The target is an Rrf2 family transcriptional regulator from Spirochaetota.

Target sequence: MRITTKGRYALKAILFLAKYHDGSPISIKEISSAEHISPEFLEQLFFKLKKAQIISSVRGPGGGFSLSKDLNTISVKDVFDAVGEGLDLTPCTSCDDDTPACVNQEECLSYDVWKAAADQIQGFFGTLSLKNILDGNVRNFFDPEKELN

Starting binder: PSELGLTEAEERAAERAFERYENEPLPEDDPYYLAARLYMRGYYSGEDMDEIIARLRAVLAQIQ

This is the structural model for those sequences.
């Protein structure tokens, strides 16, 4: 598994938007300069985030983007899904056949291992909100005091 | 309803151009490339909005 620039830059950009929102929209130019992401790539990412209704746009002078939902309702998984960042560990767990999958996935025991691991990672990203990140609470997700084993 | 003020036909043509842009390597002077780029910019541009939409409509007319 590898987080590509789609997922990494989408998360960086949307966290910048979340951190520096003051009631005013933030432009692609501002985000591009601050996060060192090309404006063309940000355009593509933000178009997808807007189609997924994670962000909204304001037209005209002083326009740009803002979050369309509360920070606690937007997960990292939501961001990755919107921009098409795959979270498969191996090609054999992919739903799309851009690369050939292993034969007989239904009976492949090693497939079960990769699928289970991928599900754990997707579950983690699905429970991790933008609010958790901005509040600095990511480290607390693995707090051993909350496990009773 | 179109946030850009496009007709329903124009909106569908822009969406078709975006699908092609995503699925094919298009040259930068291709009308489908231009339409997709202008369509995306129409959703977030804070400047030149009227010009962007006018250019988008002109390019969409080429590919219809």
């Amino acid at each position: 598994m590898r987080i590509t620039t789609k997922g990494r830059y989408a998360l960086k950009a949307i966290l910048f938007l979340a951190k520096y929102h003051d009631g005013s929209p933030i432009s692609i130019k501002e985000i591009s300069s601050a996060e060192h992401i090309s404006p063309e790539f940000l355009e593509q990412l933000f178009f997808k985030l807007k189609k997924a209704q994670i962000i909204s746009s304001v037209r005209g002078p002083g326009g740009g983007f803002s979050l369309s939902k509360d920070l606690n309702t937007i997960s990292v998984k939501d961001v990755f899904d919107a921009v098409g960042e795959g979270l498969d560990l191996t090609p054999c767990t992919s739903c799309d056949d851009d690369t050939p999958a292993c034969v007989n996935q239904e009976e492949c025991l090693s497939y079960d291992v990769w699928k289970a691991a991928a599900d754990q990672i997707q579950g983690f990203f699905g429970t991790l909100s933008l609010k958790n990140i901005l509040d600095g609470n990511v480290r607390n997700f693995f707090d051993p005091e909350k496990e009773l084993n | 309803p179109s946030e850009l003020g496009l007709t329903e036909a124009e909106e569908r043509a822009a969406e078709r151009a975006f699908e092609r842009y995503e699925n094919e390597p298009l040259p930068e002077d291709d009308p489908y490339y231009l339409a997709a780029r202008l369509y995306m910019r129409g959703y977030y541009s804070g400047e030149d909005m009227d010009e962007i939409i006018a250019r988008l409509r002109a390019v969409l007319a080429q590919i219809q």

All structures and changes in binding described here are computed predictions, not laboratory measurements.

## Variant 1

What does A14L/F18L do in the binder's first helix?

Prediction: It is computed to be unfavorable. Neither the starting binder nor this variant has a reliable placement on the target, so no contacts explain the difference. The starting design remains the baseline.

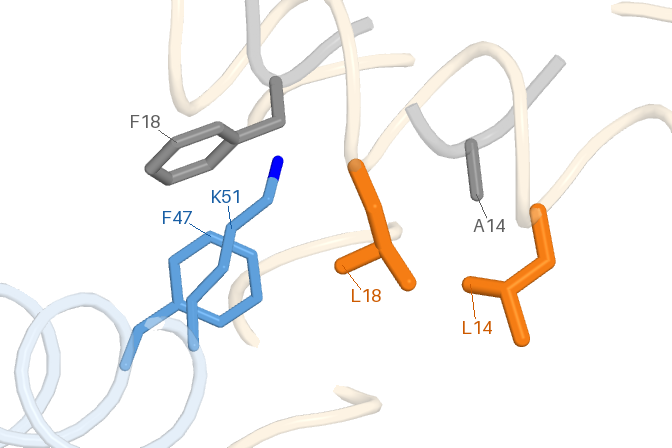
A14L/F18L with target Phe47 and Lys51; close-ups show old side chains in gray, new ones in orange and target residues in blue. Each close-up shows one of several predicted models, with close polar atoms joined by dashes; the text follows the consensus of the predictions, so the two can differ.

## Variant 2

How does S45A/M49W fare?

Prediction: Predicted affinity rises sharply, and this becomes the baseline. The binder now adopts a defined pose. Its loop residue Ala45 forms a backbone-to-backbone hydrogen bond with target Gly60, while Trp49, in its third helix, rests against target Arg59. Either substitution could be responsible.

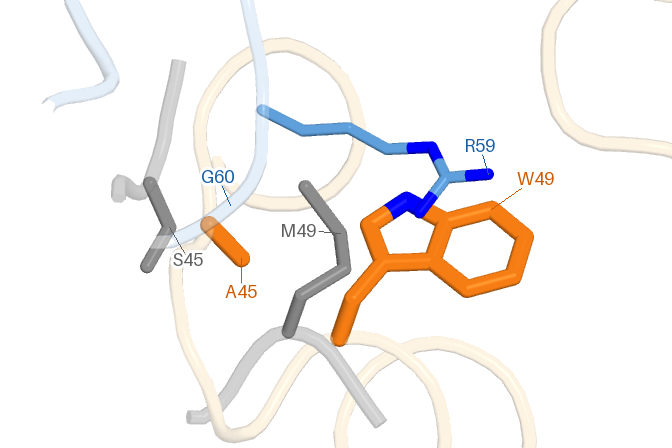
S45A/M49W with target Arg59 and Gly60.

## Variant 3

What follows from F18L/W49D?

Prediction: A large predicted loss. Binder Phe18 lay against target Phe47 and Lys48, and Trp49 against target Arg59. With both rings gone, the pose becomes uncertain. Aspartate could in principle pair with arginine, but nothing suggests it compensates here.

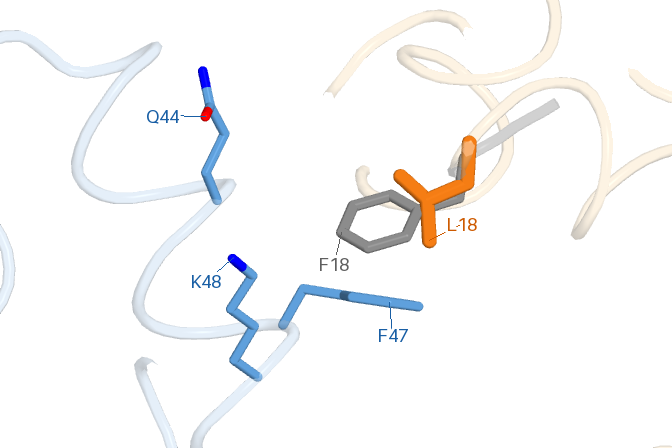
F18L with target Gln44, Phe47 and Lys48.

## Variant 4

What is the effect of E3P/E15R?

Prediction: The pair is predicted to be severely damaging, leaving no dependable pose. Proline removes the salt bridge from binder Glu3 to target Lys50. Binder Glu15 only grazed target Lys51, but arginine there may bring like charges together.

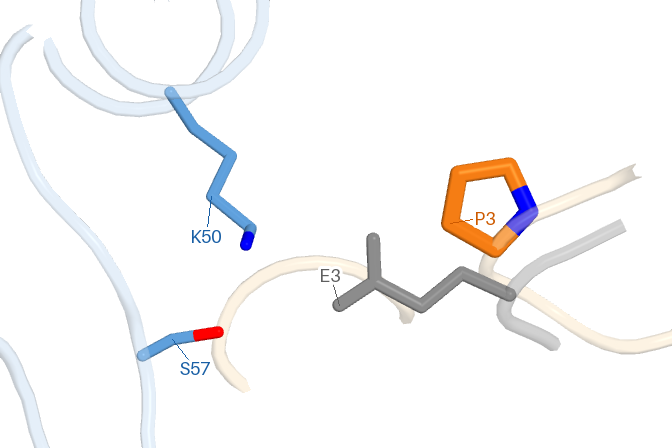
E3P with target Lys50 and Ser57.

## Variant 5

What happens with E3K/A45E?

Prediction: Predicted affinity falls steeply, and the binder has no clear placement. Lys3 reverses the charge that paired with target Lys50. Glutamate at binder position 45 may also fit poorly where the backbone met target Gly60.

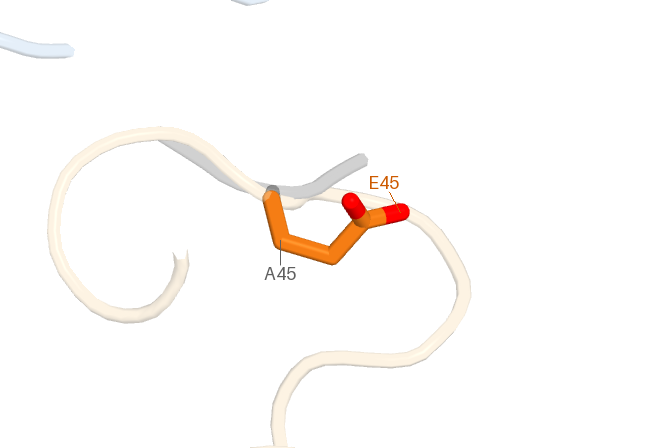
A45E, with no target residue near enough to be drawn.

## Variant 6

How does F18L/M40W compare with the baseline?

Prediction: It is computed to be strongly unfavorable, with no settled pose. Met40, in the binder's second helix, nestled against target Glu43, Gln44 and Phe47, where rigid tryptophan may be too bulky. Leu18 also gives up an aromatic contact with that same phenylalanine.

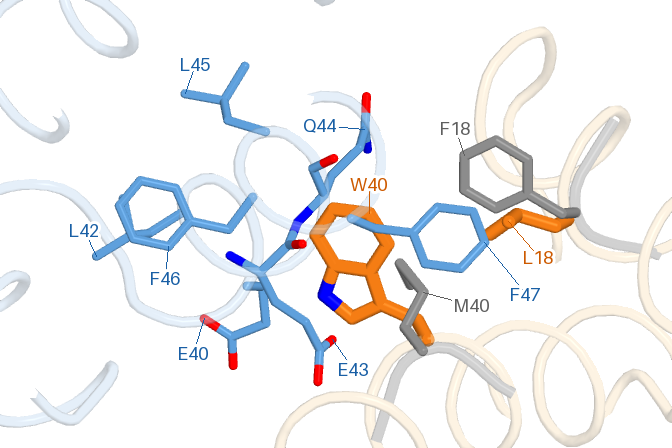
F18L/M40W laid onto the earlier pose, with target Glu40, Glu43, Gln44, Phe47 and nearby residues.

## Variant 7

What comes of Y39F/A45Y?

Prediction: A large predicted loss, and the pose is no longer reliable. Binder Tyr39 leaned on target Phe47, and phenylalanine keeps that ring. The big new side chain at binder position 45, beside target Gly60, is therefore the likelier culprit, though the missing hydroxyl could matter.

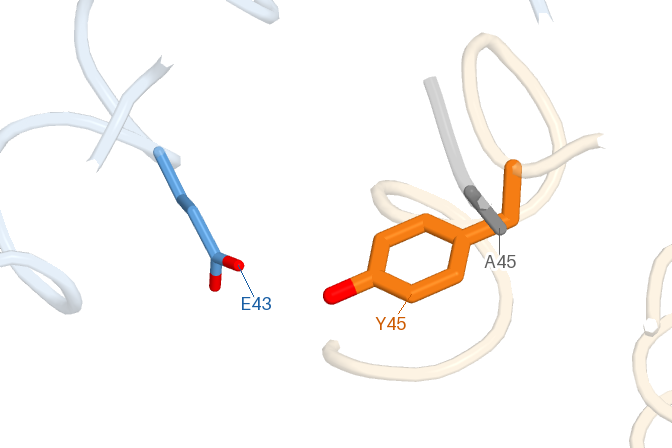
A45Y with target Glu43.

## Variant 8

What does G42A/Y43P change?

Prediction: It is predicted to be advantageous and becomes the baseline. Binder Ala42, like the glycine, only brushes target Arg59. Binder Pro43 loses tyrosine's contact with target Phe47 but still touches target Lys50 and keeps the backbone hydrogen bond to target Ser57. The contacts do not explain the gain; both substitutions may stiffen the turn out of the second helix.

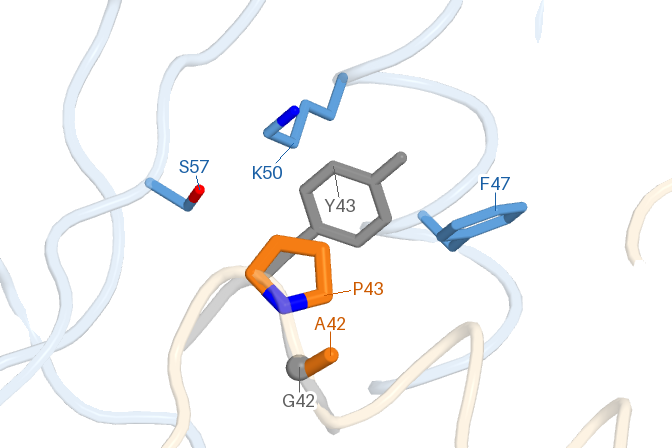
G42A/Y43P with target Phe47, Lys50 and Ser57.

## Variant 9

Where does E3A/Y39W lead?

Prediction: Predicted affinity drops far below the baseline, and the placement becomes doubtful. Ala3 cannot form the salt bridge to target Lys50, while tryptophan may crowd the spot where binder Tyr39 met target Phe47.

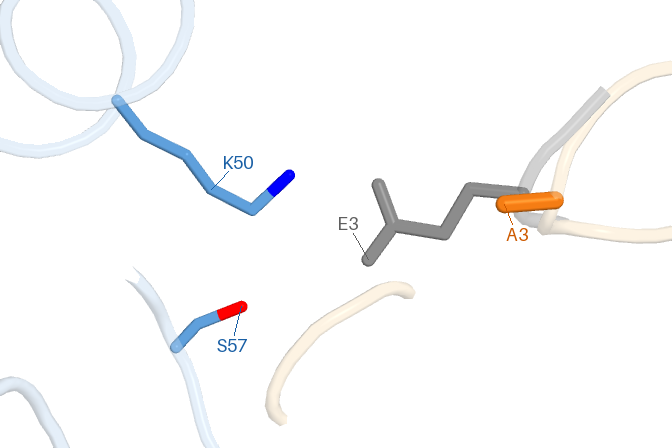
E3A laid onto the earlier pose, with target Lys50 and Ser57.

## Variant 10

How does the binder respond to F18I/E47M?

Prediction: The change is computed to be highly unfavorable, and no clear pose remains. Branched isoleucine lacks the flat face that binder Phe18 offered target Phe47 and Lys48. Methionine also replaces binder Glu47, a charged loop residue that sat against target Pro61.

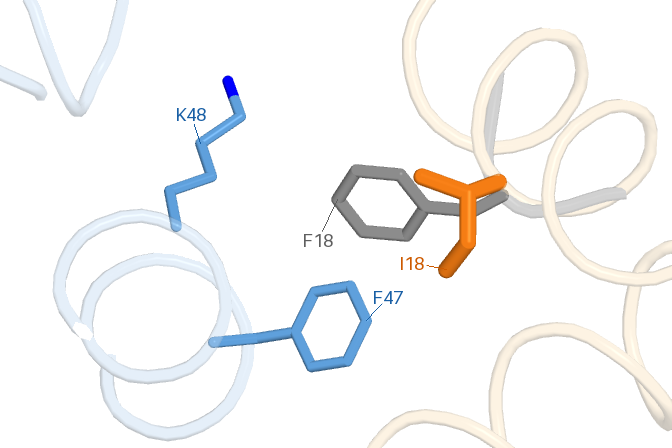
F18I laid onto the earlier pose, with target Phe47 and Lys48.

## Variant 11

What results from M40E/A42T?

Prediction: It is predicted to be very damaging, leaving the pose unresolved. Glutamate replaces binder Met40's nonpolar contact with target Phe47 and probably puts a negative charge near target Glu43. Threonine, less suited to helices than alanine, may also disturb binder position 42 near target Arg59.

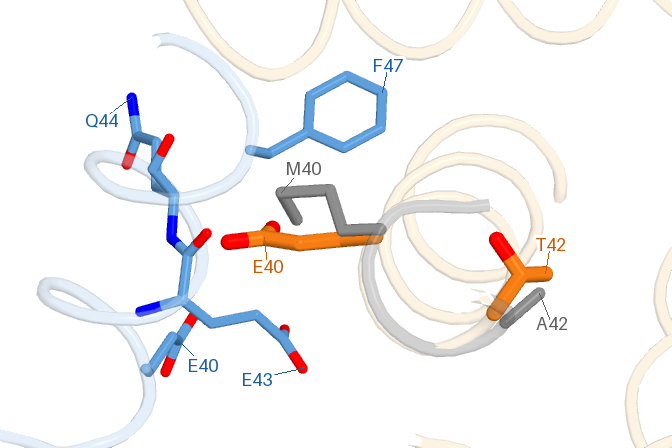
M40E/A42T laid onto the earlier pose, with target Glu40, Glu43, Gln44 and Phe47.

## Variant 12

What does R37Y/W49D bring?

Prediction: A large predicted loss, without a trustworthy pose. Binder Arg37 formed salt bridges with target Glu40 and Glu43, which neutral tyrosine cannot replace. Asp49 again removes the ring beside target Arg59, so the blame cannot be assigned.

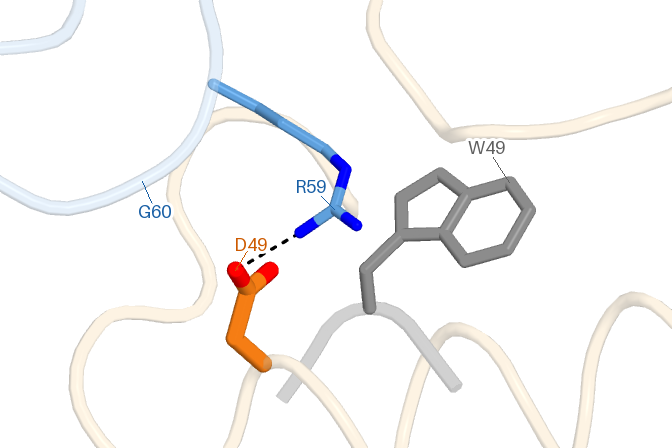
W49D with target Arg59 and Gly60.

## Variant 13

What is the outcome of E22D/W49A?

Prediction: Predicted affinity rises, making this the baseline. In the binder's first helix, the shorter Asp22 no longer packs against target Lys48 but keeps their salt bridge and adds a hydrogen bond to target Gln44. Binder Ala49 still contacts target Arg59, so tryptophan appears dispensable. If position 49 contributed to the earlier losses, aspartate itself was probably the problem.

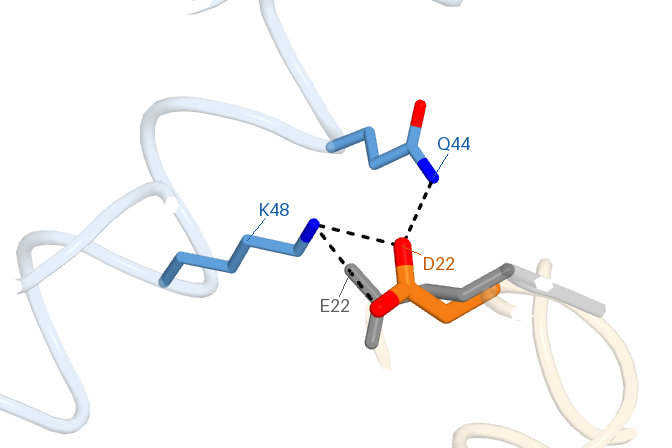
E22D with target Gln44 and Lys48.

## Variant 14

How does A45Q/I53E perform?

Prediction: It is computed to be strongly unfavorable, and the binder loses its defined placement. Glutamine enlarges binder position 45, whose backbone bonded to target Gly60. Ile53, in the binder's third helix, was only just in reach of target Arg59. Glutamate would seem to suit that neighbor, so suspicion leans toward the glutamine.

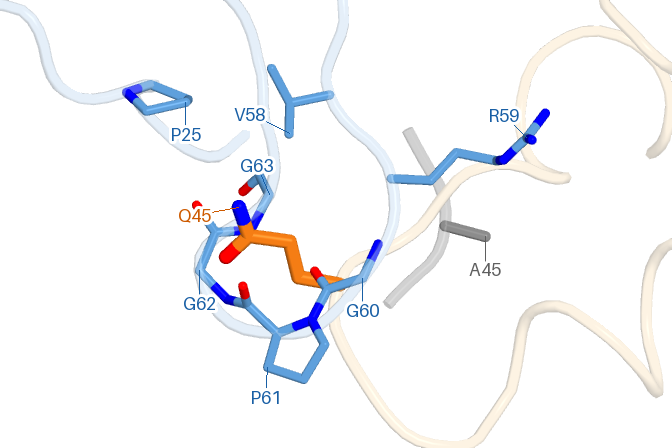
A45Q laid onto the earlier pose, with target Pro25 and the stretch from Val58 to Gly63.

## Variant 15

What happens with F18W/I53D?

Prediction: A predicted gain, and both substitutions join the baseline. Binder Trp18 keeps the contacts with target Phe47 and Lys48 and extends to Lys51. Binder Asp53 turns a glancing contact into a salt bridge with target Arg59, and binder Ala42 gains a backbone hydrogen bond to that arginine. Broader packing and charge pairing may both contribute.

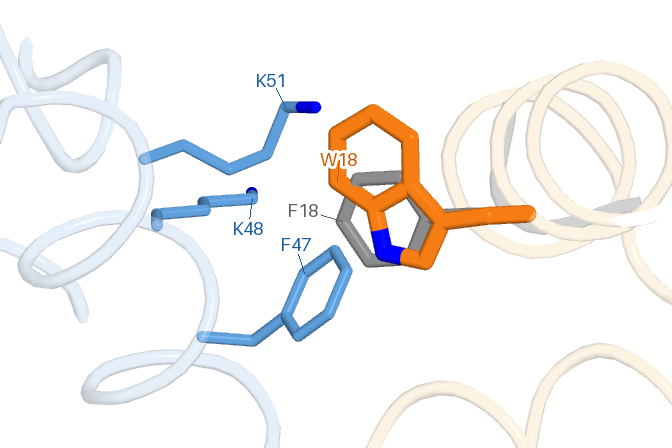
F18W with target Phe47, Lys48 and Lys51.

## Variant 16

What is the effect of Y21F/A45Q?

Prediction: Predicted affinity falls sharply, and the pose turns uncertain. Binder Tyr21 both rested on target Gln44 and hydrogen-bonded to it, but phenylalanine lacks the hydroxyl. Gln45 may again crowd the binder's approach to target Gly60.

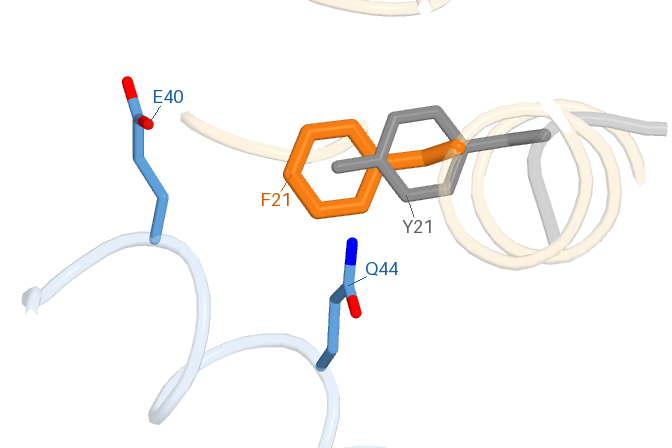
Y21F with target Glu40 and Gln44.

## What the predictions favor

Variant 15 is the best design overall, with a confidently modelled interface and a large predicted gain over the start. It carries F18W/E22D/G42A/Y43P/S45A/M49A/I53D.

Final binder: PSELGLTEAEERAAERAWERYDNEPLPEDDPYYLAARLYMRAPYAGEDADEIDARLRAVLAQIQ

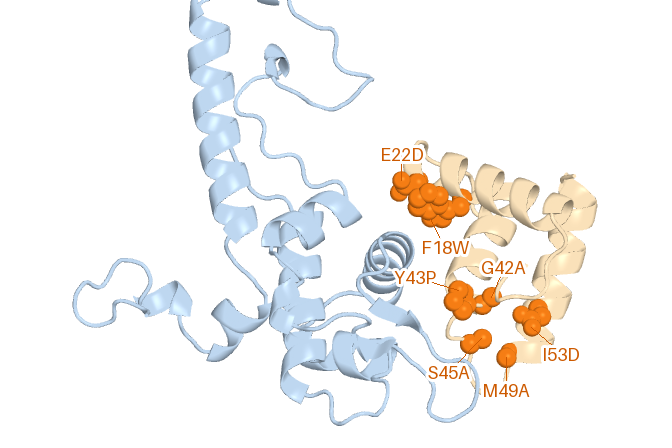
The final complex, with the target in pale blue, the binder in pale orange and side chains that differ from the start as orange spheres.

Substitutions came in pairs, so preferences at single positions are inferences. The predictions favor covering target Phe47 with a large aromatic at binder position 18, supported by Tyr39 and flexible, nonpolar Met40. Nearby, binder Tyr21 hydrogen-bonds to target Gln44, and binder Tyr44 contacts target Ile28, Glu43 and Phe65.

Around this core, they favor complementary charges. Binder Glu3, Glu15, Asp22 and Asp53 pair with target Lys50, Lys51, Lys48 and Arg59, respectively, while binder Arg37 pairs with target Glu43.

Along the target's stretch from Ser57 to Pro61, compact residues and backbone hydrogen bonds are favored. Binder Pro43 bonds to target Ser57, binder Ala42 and Ala49 to target Arg59, and binder Ala45 to target Gly60, with binder Glu47 resting on target Pro61.

The changes to avoid are those that recur in predicted losses: side chains larger than alanine at binder position 45, leucine or isoleucine at 18, aspartate at 49, tryptophan or glutamate at 40, and removal of the negative charge at 3.